The target is a RelE family toxin of a type II toxin-antitoxin system, from an unclassified Microbacterium.

Target sequence: MNWVTSFADSAWRDFDGLPPKIAQAIVEFTVHTLPENPLRMSKPLLEDFEGLQSARRGDYRVLFYLEEPNQLIVVRARHRRDAYRPPAPGMN

Starting antibody Fv, with heavy (HC) and light (LC) chains each numbered sequentially: VH: EVQLQQSGPELEKPGASVKISCKASGYKLTSHHFNWVKQSNGKSLEWIGNINGYDGDTSYNQKFKGRATLTVDKSSSTAYMQLKSLTSEDSAVYYCARSFVGGSMFEYWGQGTTLTVSS VL: DIQMTQSPASLSASVGETVTITCRASKNGLLLLAWYQQKQGKSPQLLVYNANHVWEGVPSRFSGSGSGTQFSLKINSLQPEDFGSYYCQHLRDKPVTFGGGTKLEIK

Co-folded model of the target and the binder:
């Protein structure tokens, strides 16, 4: 199964706020590594973040969701101290 | 199978308006974005804008803002692009194209609609 | 806006040759670049997404590479059906922008 990575507008905004080398590493992770087994490489979030998965890349967290048939949608990429700050990113 | 079927060729005069349709089939409309692209002289591709098929949210290229209006009719699975104040520079082929989110690649394209604007 | 400088604008090649088309972005696009093929009289079709992922049904002789500001599409062992126009597309920012295109013609 080949997951196709796409980035929501919220993720683009997050990438603009990251150091260039970090943004590069996270994009490479979400495009090359995470799609191999996204559910194994992440954990489901609860409550306000329900429906999102969280994957780790160093001190950073990547929030994403999966949608039929094989879409992997990144919605947030932030340092762990800010990754779960409300409000949760939209899943549309 | 995903298909995007566009309305037929248009011939208009300067100053007029045109509305081009793009009917989607083979998938659930409300989970994708319709993008509109202008191809001039059989070569140059320009993004006009997109519309979210779920909530109708739009984004426009500034070059077309104020002249282009994007809408969607969920009940008929049809997206529309209206272009007003036409000039001869608007003569082109117009495509609709599907993306899953507003910032992803265009997976499927309509067949194109030729617009000719002449006196 | 991110400008895409695509080169060459046109290219003549023979069946069996290997060609490379390049795109340069005016801003770091990370991996958010796609390639499209447009045969004469037809709409564009997706070939490559996220710089180097080949779309379903696309022959393995097509490959993409690059990141940041420099990206390439390589076509190994050209076939008669590969002649047409090719476009890169940058997806990082809005407006979405395309390269100027490369017309690949039979020699």
């Amino acid at each position: 199964m080949n997951w196709v990575t796409s980035f929501a507008d919220s993720a683009w905004r997050d990438f603009d706020g990251l150091p260039p080398k970090i943004a590069q590493a996270i994009v490479e992770f979400t495009v090359h590594t995470l799609p191999e087994n996204p559910l194994r490489m992440s954990k489901p979030l609860l409550e306000d973040f329900e429906g999102l998965q969280s994957a780790r890349r160093g001190d950073y967290r990547v929030l994403f969701y999966l949608e039929e048939p094989n879409q992997l949608i990144v919605v947030r990429a932030r340092h762990r101290r800010d990754a779960y700050r409300p409000p949760a990113p939209g899943m549309n | 199978e995903v298909q995007l079927q566009q309305s037929g060729p248009e011939l208009e005069k300067p100053g007029a308006s045109v509305k081009i349709s793009c009917k989607a089939s083979g998938y659930k409309l409300t989970s994708h974005h319709f993008n509109w692209v202008k191809q001039s002289n059989g070569k140059s591709l320009e993004w006009i804008g997109n519309i979210n098929g779920y909530d109708g949210d739009t984004s426009y290229n500034q070059k077309f803002k104020g002249r282009a209006t994007l809408t969607v009719d969920k009940s008929s699975s049809t997206a529309y692009m209206q272009l007003k104040s036409l000039t001869s520079e608007d003569s082109a082929v117009y495509y609709c194209a599907r993306s899953f989110v507003g910032g992803s690649m265009f997976e499927y394209w309509g067949q194109g609609t030729t617009l000719t604007v002449s006196s | 806006d991110i400008q895409m400088t695509q080169s060459p604008a046109s290219l003549s090649a023979s069946v069996g040759e290997t060609v490379t088309i390049t795109c340069r972005a005016s801003k770091n696009g990370l991996l958010l670049l796609a390639w499209y093929q447009q045969k004469q009289g037809k709409s564009p079709q997706l070939l490559v997404y996220n710089a180097n992922h080949v779309w379903e049904g696309v022959p393995s002789r097509f490959s993409g590479s690059g990141s940041g500001t420099q990206f390439s599409l390589k076509i190994n062992s050209l076939q008669p059906e590969d002649f047409g126009s090719y476009y890169c597309q940058h997806l990082r920012d809005k407006p979405v922008t395309f390269g100027g295109g490369t017309k690949l013609e039979i020699k």

All structures and binding changes here are computed by a model, not measured.

The first mutant is HC E107Q, in CDR-H3, where Glu107 only grazes target Gln71. It is a better predicted binder and becomes the template. Gln107 hydrogen-bonds to Gln71, and HC Ser104 to target Ser6. Shedding a negative charge near target Glu67 and Glu68 may also help.

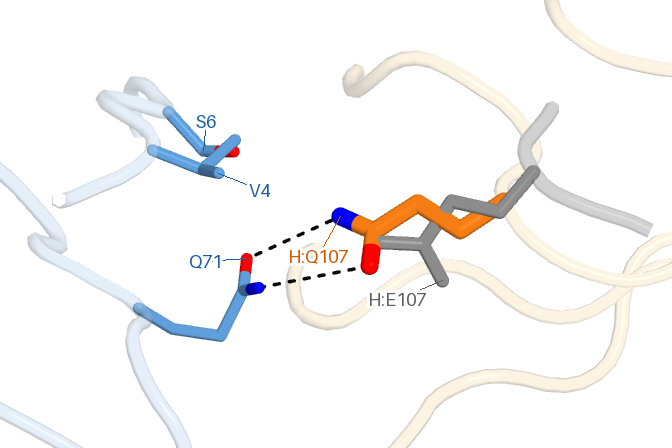
HC E107Q near target Ser6 and Gln71, with the old side chain gray, the new one orange and target residues blue. The close-ups each come from a single predicted structure, whose polar contacts are dashed; the text goes by what most predictions agree on, which may be fewer bonds.

HC Y54G removes a CDR-H2 ring that brushes target Asn92. Predicted binding is essentially unchanged, so the template stays. Gly54 makes no lasting contact, suggesting that the ring contributes little.

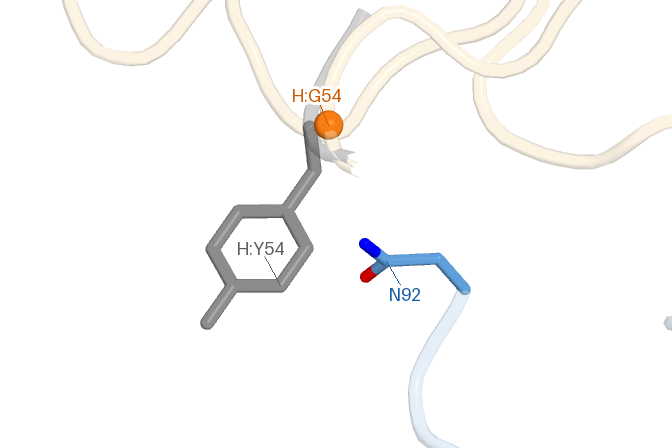
HC Y54G beside target Asn92.

In HC H33S + LC N50W, HC His33 starts out skimming target Asn92, while LC Asn50 hydrogen-bonds to the target's Thr5 backbone and rests against Val31. The result is a far poorer predicted binder and is dropped. The model cannot place it reliably. Tryptophan may be too bulky here, though either edit could be responsible.

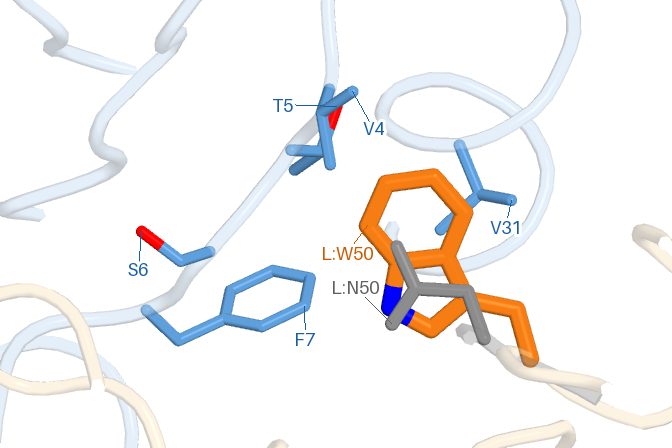
LC N50W near target Thr5, Phe7 and Val31.

HC S31H replaces a CDR-H1 serine that hydrogen-bonds to target Glu67. The prediction hardly moves, and the edit is not kept. His31 leans on target Asn92 and HC Tyr27 bonds to the target's Glu68 backbone, perhaps an even trade.

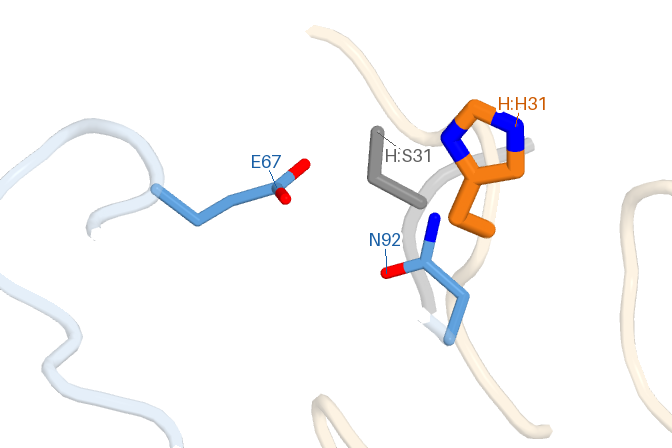
HC S31H with target Glu67 and Asn92.

HC S104V + LC R92G alters HC Ser104, bonded to target Ser6, and LC Arg92, salt-bridged to target Asp16. This poorer predicted binder is set aside. Val104 has no stable partner, and Gly92 merely grazes target Trp12. Both polar links are gone, and either loss could matter.

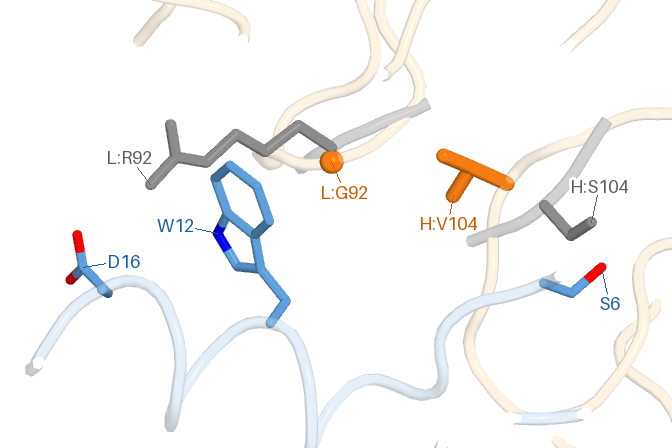
HC S104V + LC R92G with target Ser6, Trp12 and Asp16.

HC Y54S + LC L91W changes residues in faint contact with target Asn92 and Trp12, respectively. The pair makes a poorer predicted binder, leaving the template in place. Ser54 loses touch, while Trp91 presses against target Phe7 and Trp12. Since glycine is tolerated at HC 54, crowding by Trp91 is the likelier cause.

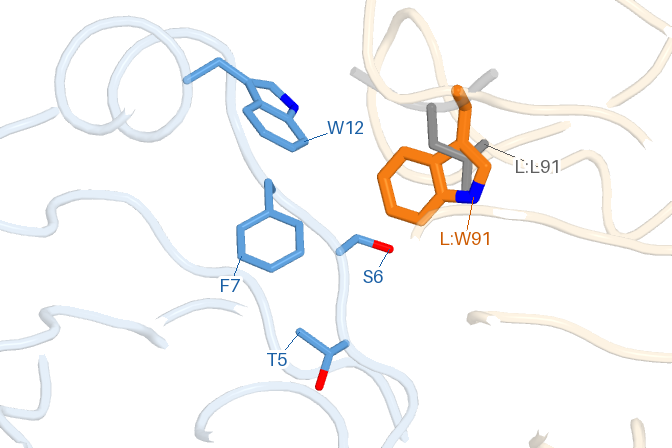
LC L91W near target Phe7 and Trp12.

HC S31I swaps the serine bonded to target Glu67 for a nonpolar residue. It is neither a better nor a poorer predicted binder and is not adopted. Ile31 finds no regular partner, so that hydrogen bond appears dispensable.

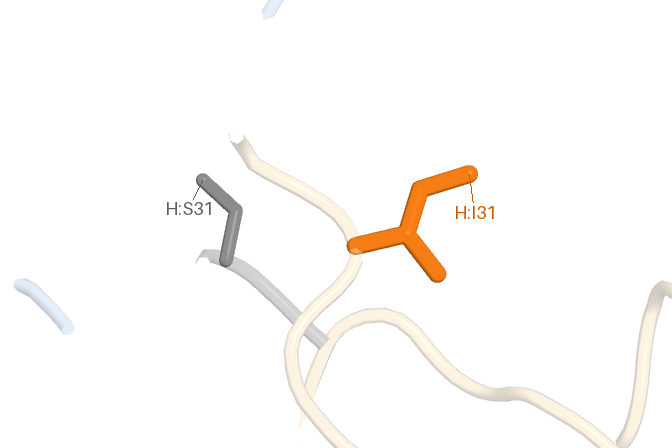
HC S31I, with the old binder overlaid on the new pose and no target residue near enough to draw.

LC L32Y + Y49T edits Leu32, which lies against target Phe7 and Val27, and framework Tyr49, which covers target Val4. The mutant is rejected as a poorer predicted binder. Tyr32 also reaches target Trp12, but Thr49 scarcely meets Val4, and LC His53 shifts from target Val31 to Val4. Lost hydrophobic cover or added bulk could explain the decline.

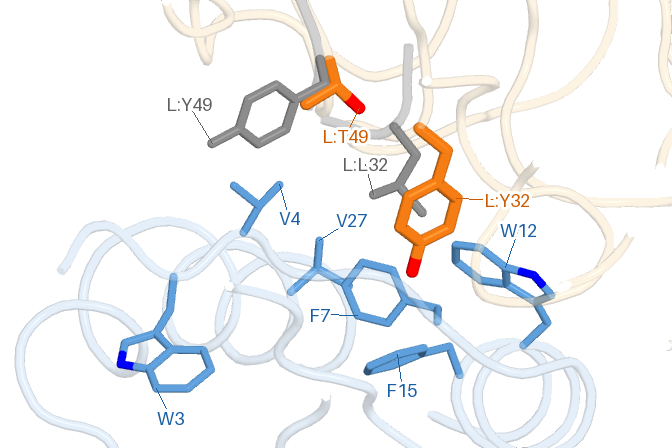
LC L32Y + Y49T with target Val4, Phe7, Trp12 and Val27.

LC H53I replaces a CDR-L2 histidine that sits against target Val31 and hydrogen-bonds to its backbone. A better predicted binder results, and it takes over as the template. Ile53 gives up the bond but stays against Val31, while LC Asn52 gains a hydrogen bond to target His32. An aliphatic side chain probably suits the valine better.

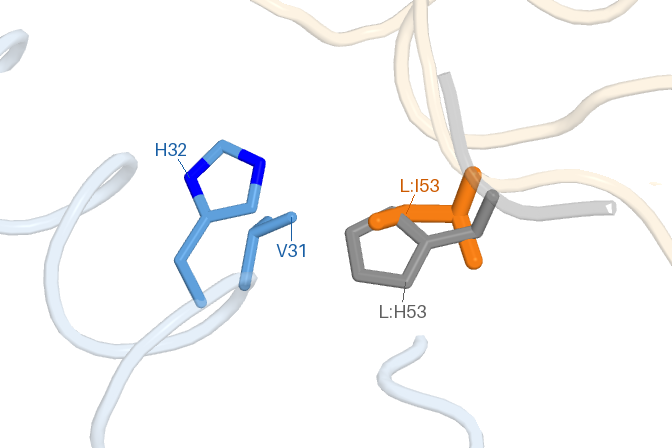
LC H53I with target Val31 and His32.

LC L31E + N50M changes Leu31, which lies along target Val27, Glu28 and Val31, and Asn50, bonded to the target's Thr5 backbone. This is a much poorer predicted binder and is discarded. Glu31 hydrogen-bonds to target Gln24 and His32 but brings its negative charge close to Glu28. Met50 meets target Phe7 and Val31 without the backbone bond. Repulsion and the lost bond are both plausible causes.

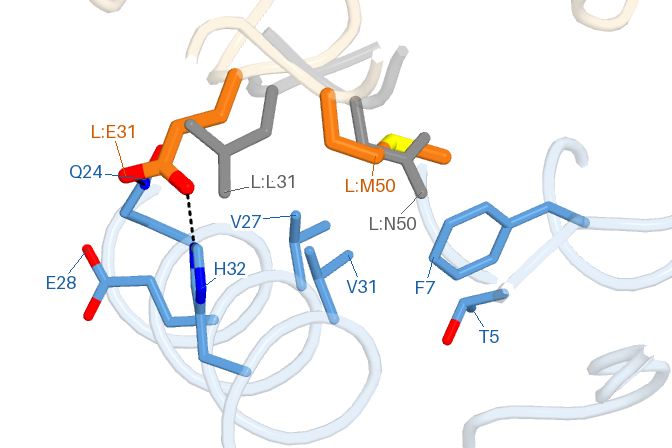
LC L31E + N50M with target Thr5, Phe7, Gln24, Glu28 and His32.

LC R92K exchanges the CDR-L3 arginine paired with target Asp16 for another base. Predicted binding holds level, and the template keeps arginine. Lys92 preserves the salt bridge and lies against target Trp12, suggesting that either positive side chain serves.

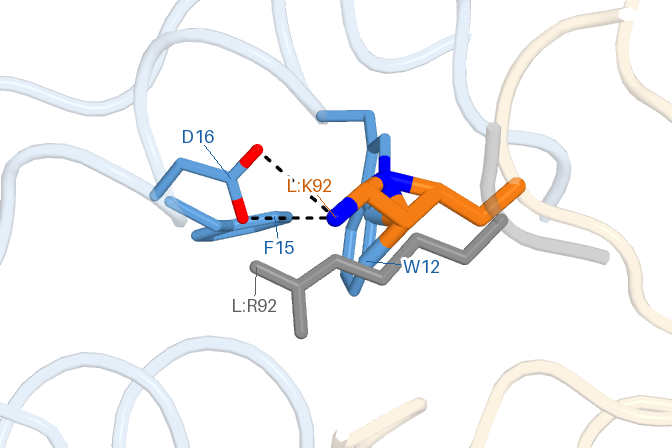
LC R92K with target Trp12 and Asp16.

HC V101F + LC L32W enlarges HC Val101, which touches target Ala8 and Ile73, and LC Leu32, which touches target Phe7. The combination proves a far poorer predicted binder and is abandoned. No trustworthy pose emerges, so overfilling of either site is only a guess.

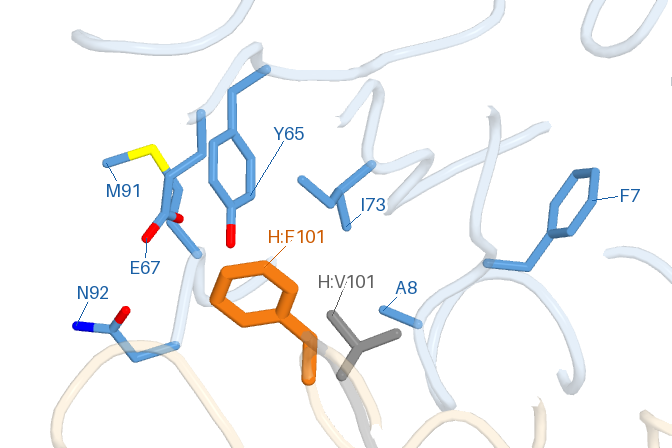
HC V101F near target Ala8, Tyr65 and Ile73.

In HC F100V + LC N52D, the outgoing phenylalanine rests on target Gln71 and the asparagine bonds to target His32. This mutant is a better predicted binder and becomes the template. Val100 contacts both Gln71 and target Ile73, while Asp52 keeps the hydrogen bond and settles against His32. A compact residue may fit the target's strand better, and a carboxylate may suit histidine, but their shares cannot be separated.

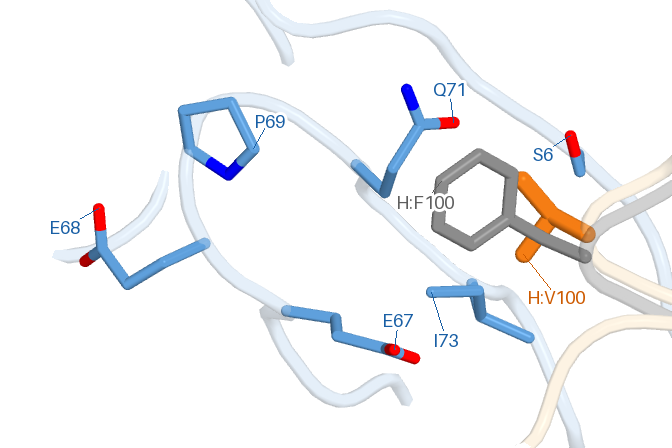
HC F100V near target Gln71 and Ile73.

LC N50Y + D93K replaces Asn50, at the target's Thr5 backbone and Val31, and Asp93, which brushes target Trp12. It comes out a poorer predicted binder and is not kept. Tyr50 retains the backbone bond and adds contact with target Phe7, and Lys93 forms a salt bridge with target Asp16. However, LC Leu30, LC Leu31 and HC Val101 lose contact with target Val27, Val31 and Ile73, respectively. The larger ring may displace these neighbors.

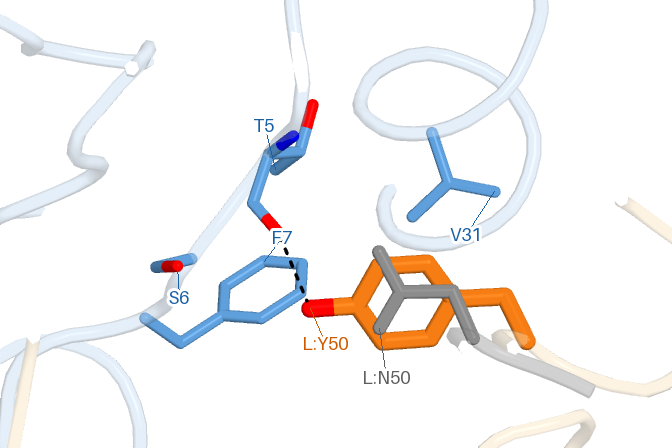
LC N50Y with target Thr5, Phe7 and Val31.

LC G29L + D93E changes Gly29, which has no settled target contact, and Asp93, at the fringe of target Trp12. The outcome is a better predicted binder, carried forward as the template. Leu29 makes no lasting contact and Glu93 remains peripheral, though LC Arg92 gains a hydrogen bond to the Trp12 backbone. The new side chains' contacts do not explain the gain, which may come from loop shape.

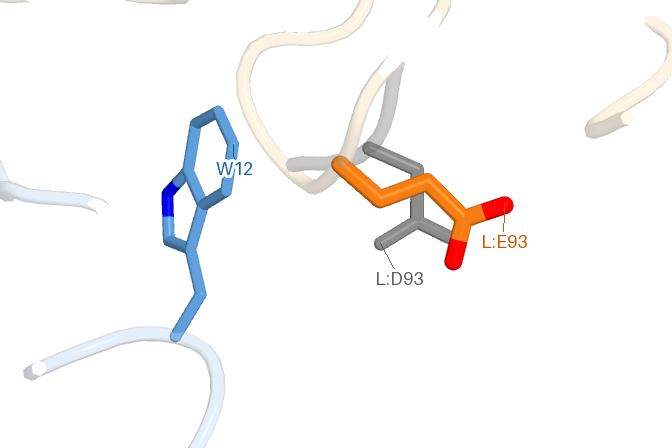
LC D93E beside target Trp12.

HC V101L + LC I53Y enlarges the residues resting on target Ile73 and Val31, respectively. A far poorer predicted binder, it leaves the template unchanged. Leu101 spreads onto target Ala8, Tyr65, Met91 and Asn92, and Tyr53 bonds to the Val31 backbone and touches target His32. Meanwhile, LC Leu30 leaves target Phe15 and LC Arg92 loses its backbone bond. Extra bulk at either site may shift the whole fit.

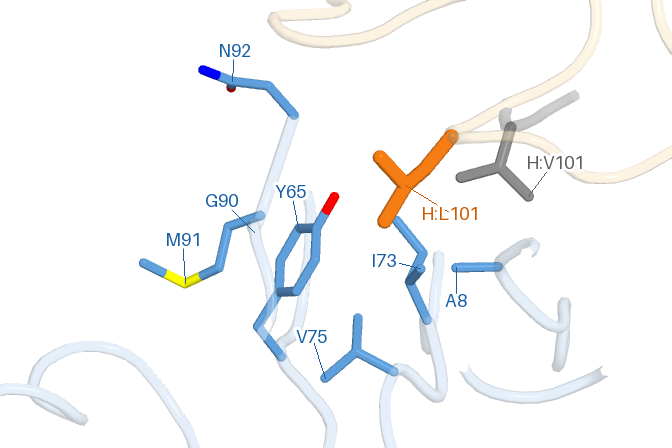
HC V101L with target Ala8, Tyr65, Ile73, Met91 and Asn92.

The best design carries HC F100V + E107Q and LC G29L + N52D + H53I + D93E. It is a far better predicted binder than the starting antibody, with a confidently modelled interface.

Final sequence: VH: EVQLQQSGPELEKPGASVKISCKASGYKLTSHHFNWVKQSNGKSLEWIGNINGYDGDTSYNQKFKGRATLTVDKSSSTAYMQLKSLTSEDSAVYYCARSVVGGSMFQYWGQGTTLTVSS VL: DIQMTQSPASLSASVGETVTITCRASKNLLLLLAWYQQKQGKSPQLLVYNADIVWEGVPSRFSGSGSGTQFSLKINSLQPEDFGSYYCQHLREKPVTFGGGTKLEIK

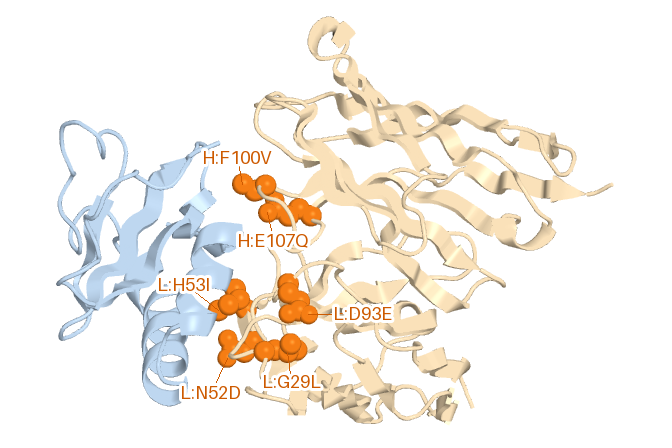
The final complex, with the target pale blue, the binder pale orange and side chains that differ from the start as orange spheres.

Against this target, the predictions favor aliphatic side chains of moderate size. LC Leu30, Leu31 and Ile53 cover the target's helical surface around Val27 and Val31, LC Leu32 meets target Phe7, and HC Val100 and Val101 sit at target Ile73. The aromatic LC Tyr49 and Trp55 cover target Val4.

The favored polar partners are HC Gln107 for target Gln71, LC Asn50 for the target's Thr5 backbone and LC Asp52 for target His32. Positive residues at LC 92 and 94 match target Asp16 and Asp9, while HC 31 and 54 appear tolerant.

The predictions discourage larger residues at HC 101 and LC 32, 50 and 91, an acid at LC 31 beside target Glu28, and stripping polar partners from target Ser6 and Asp16. These warnings all come from paired edits, so each remains tentative.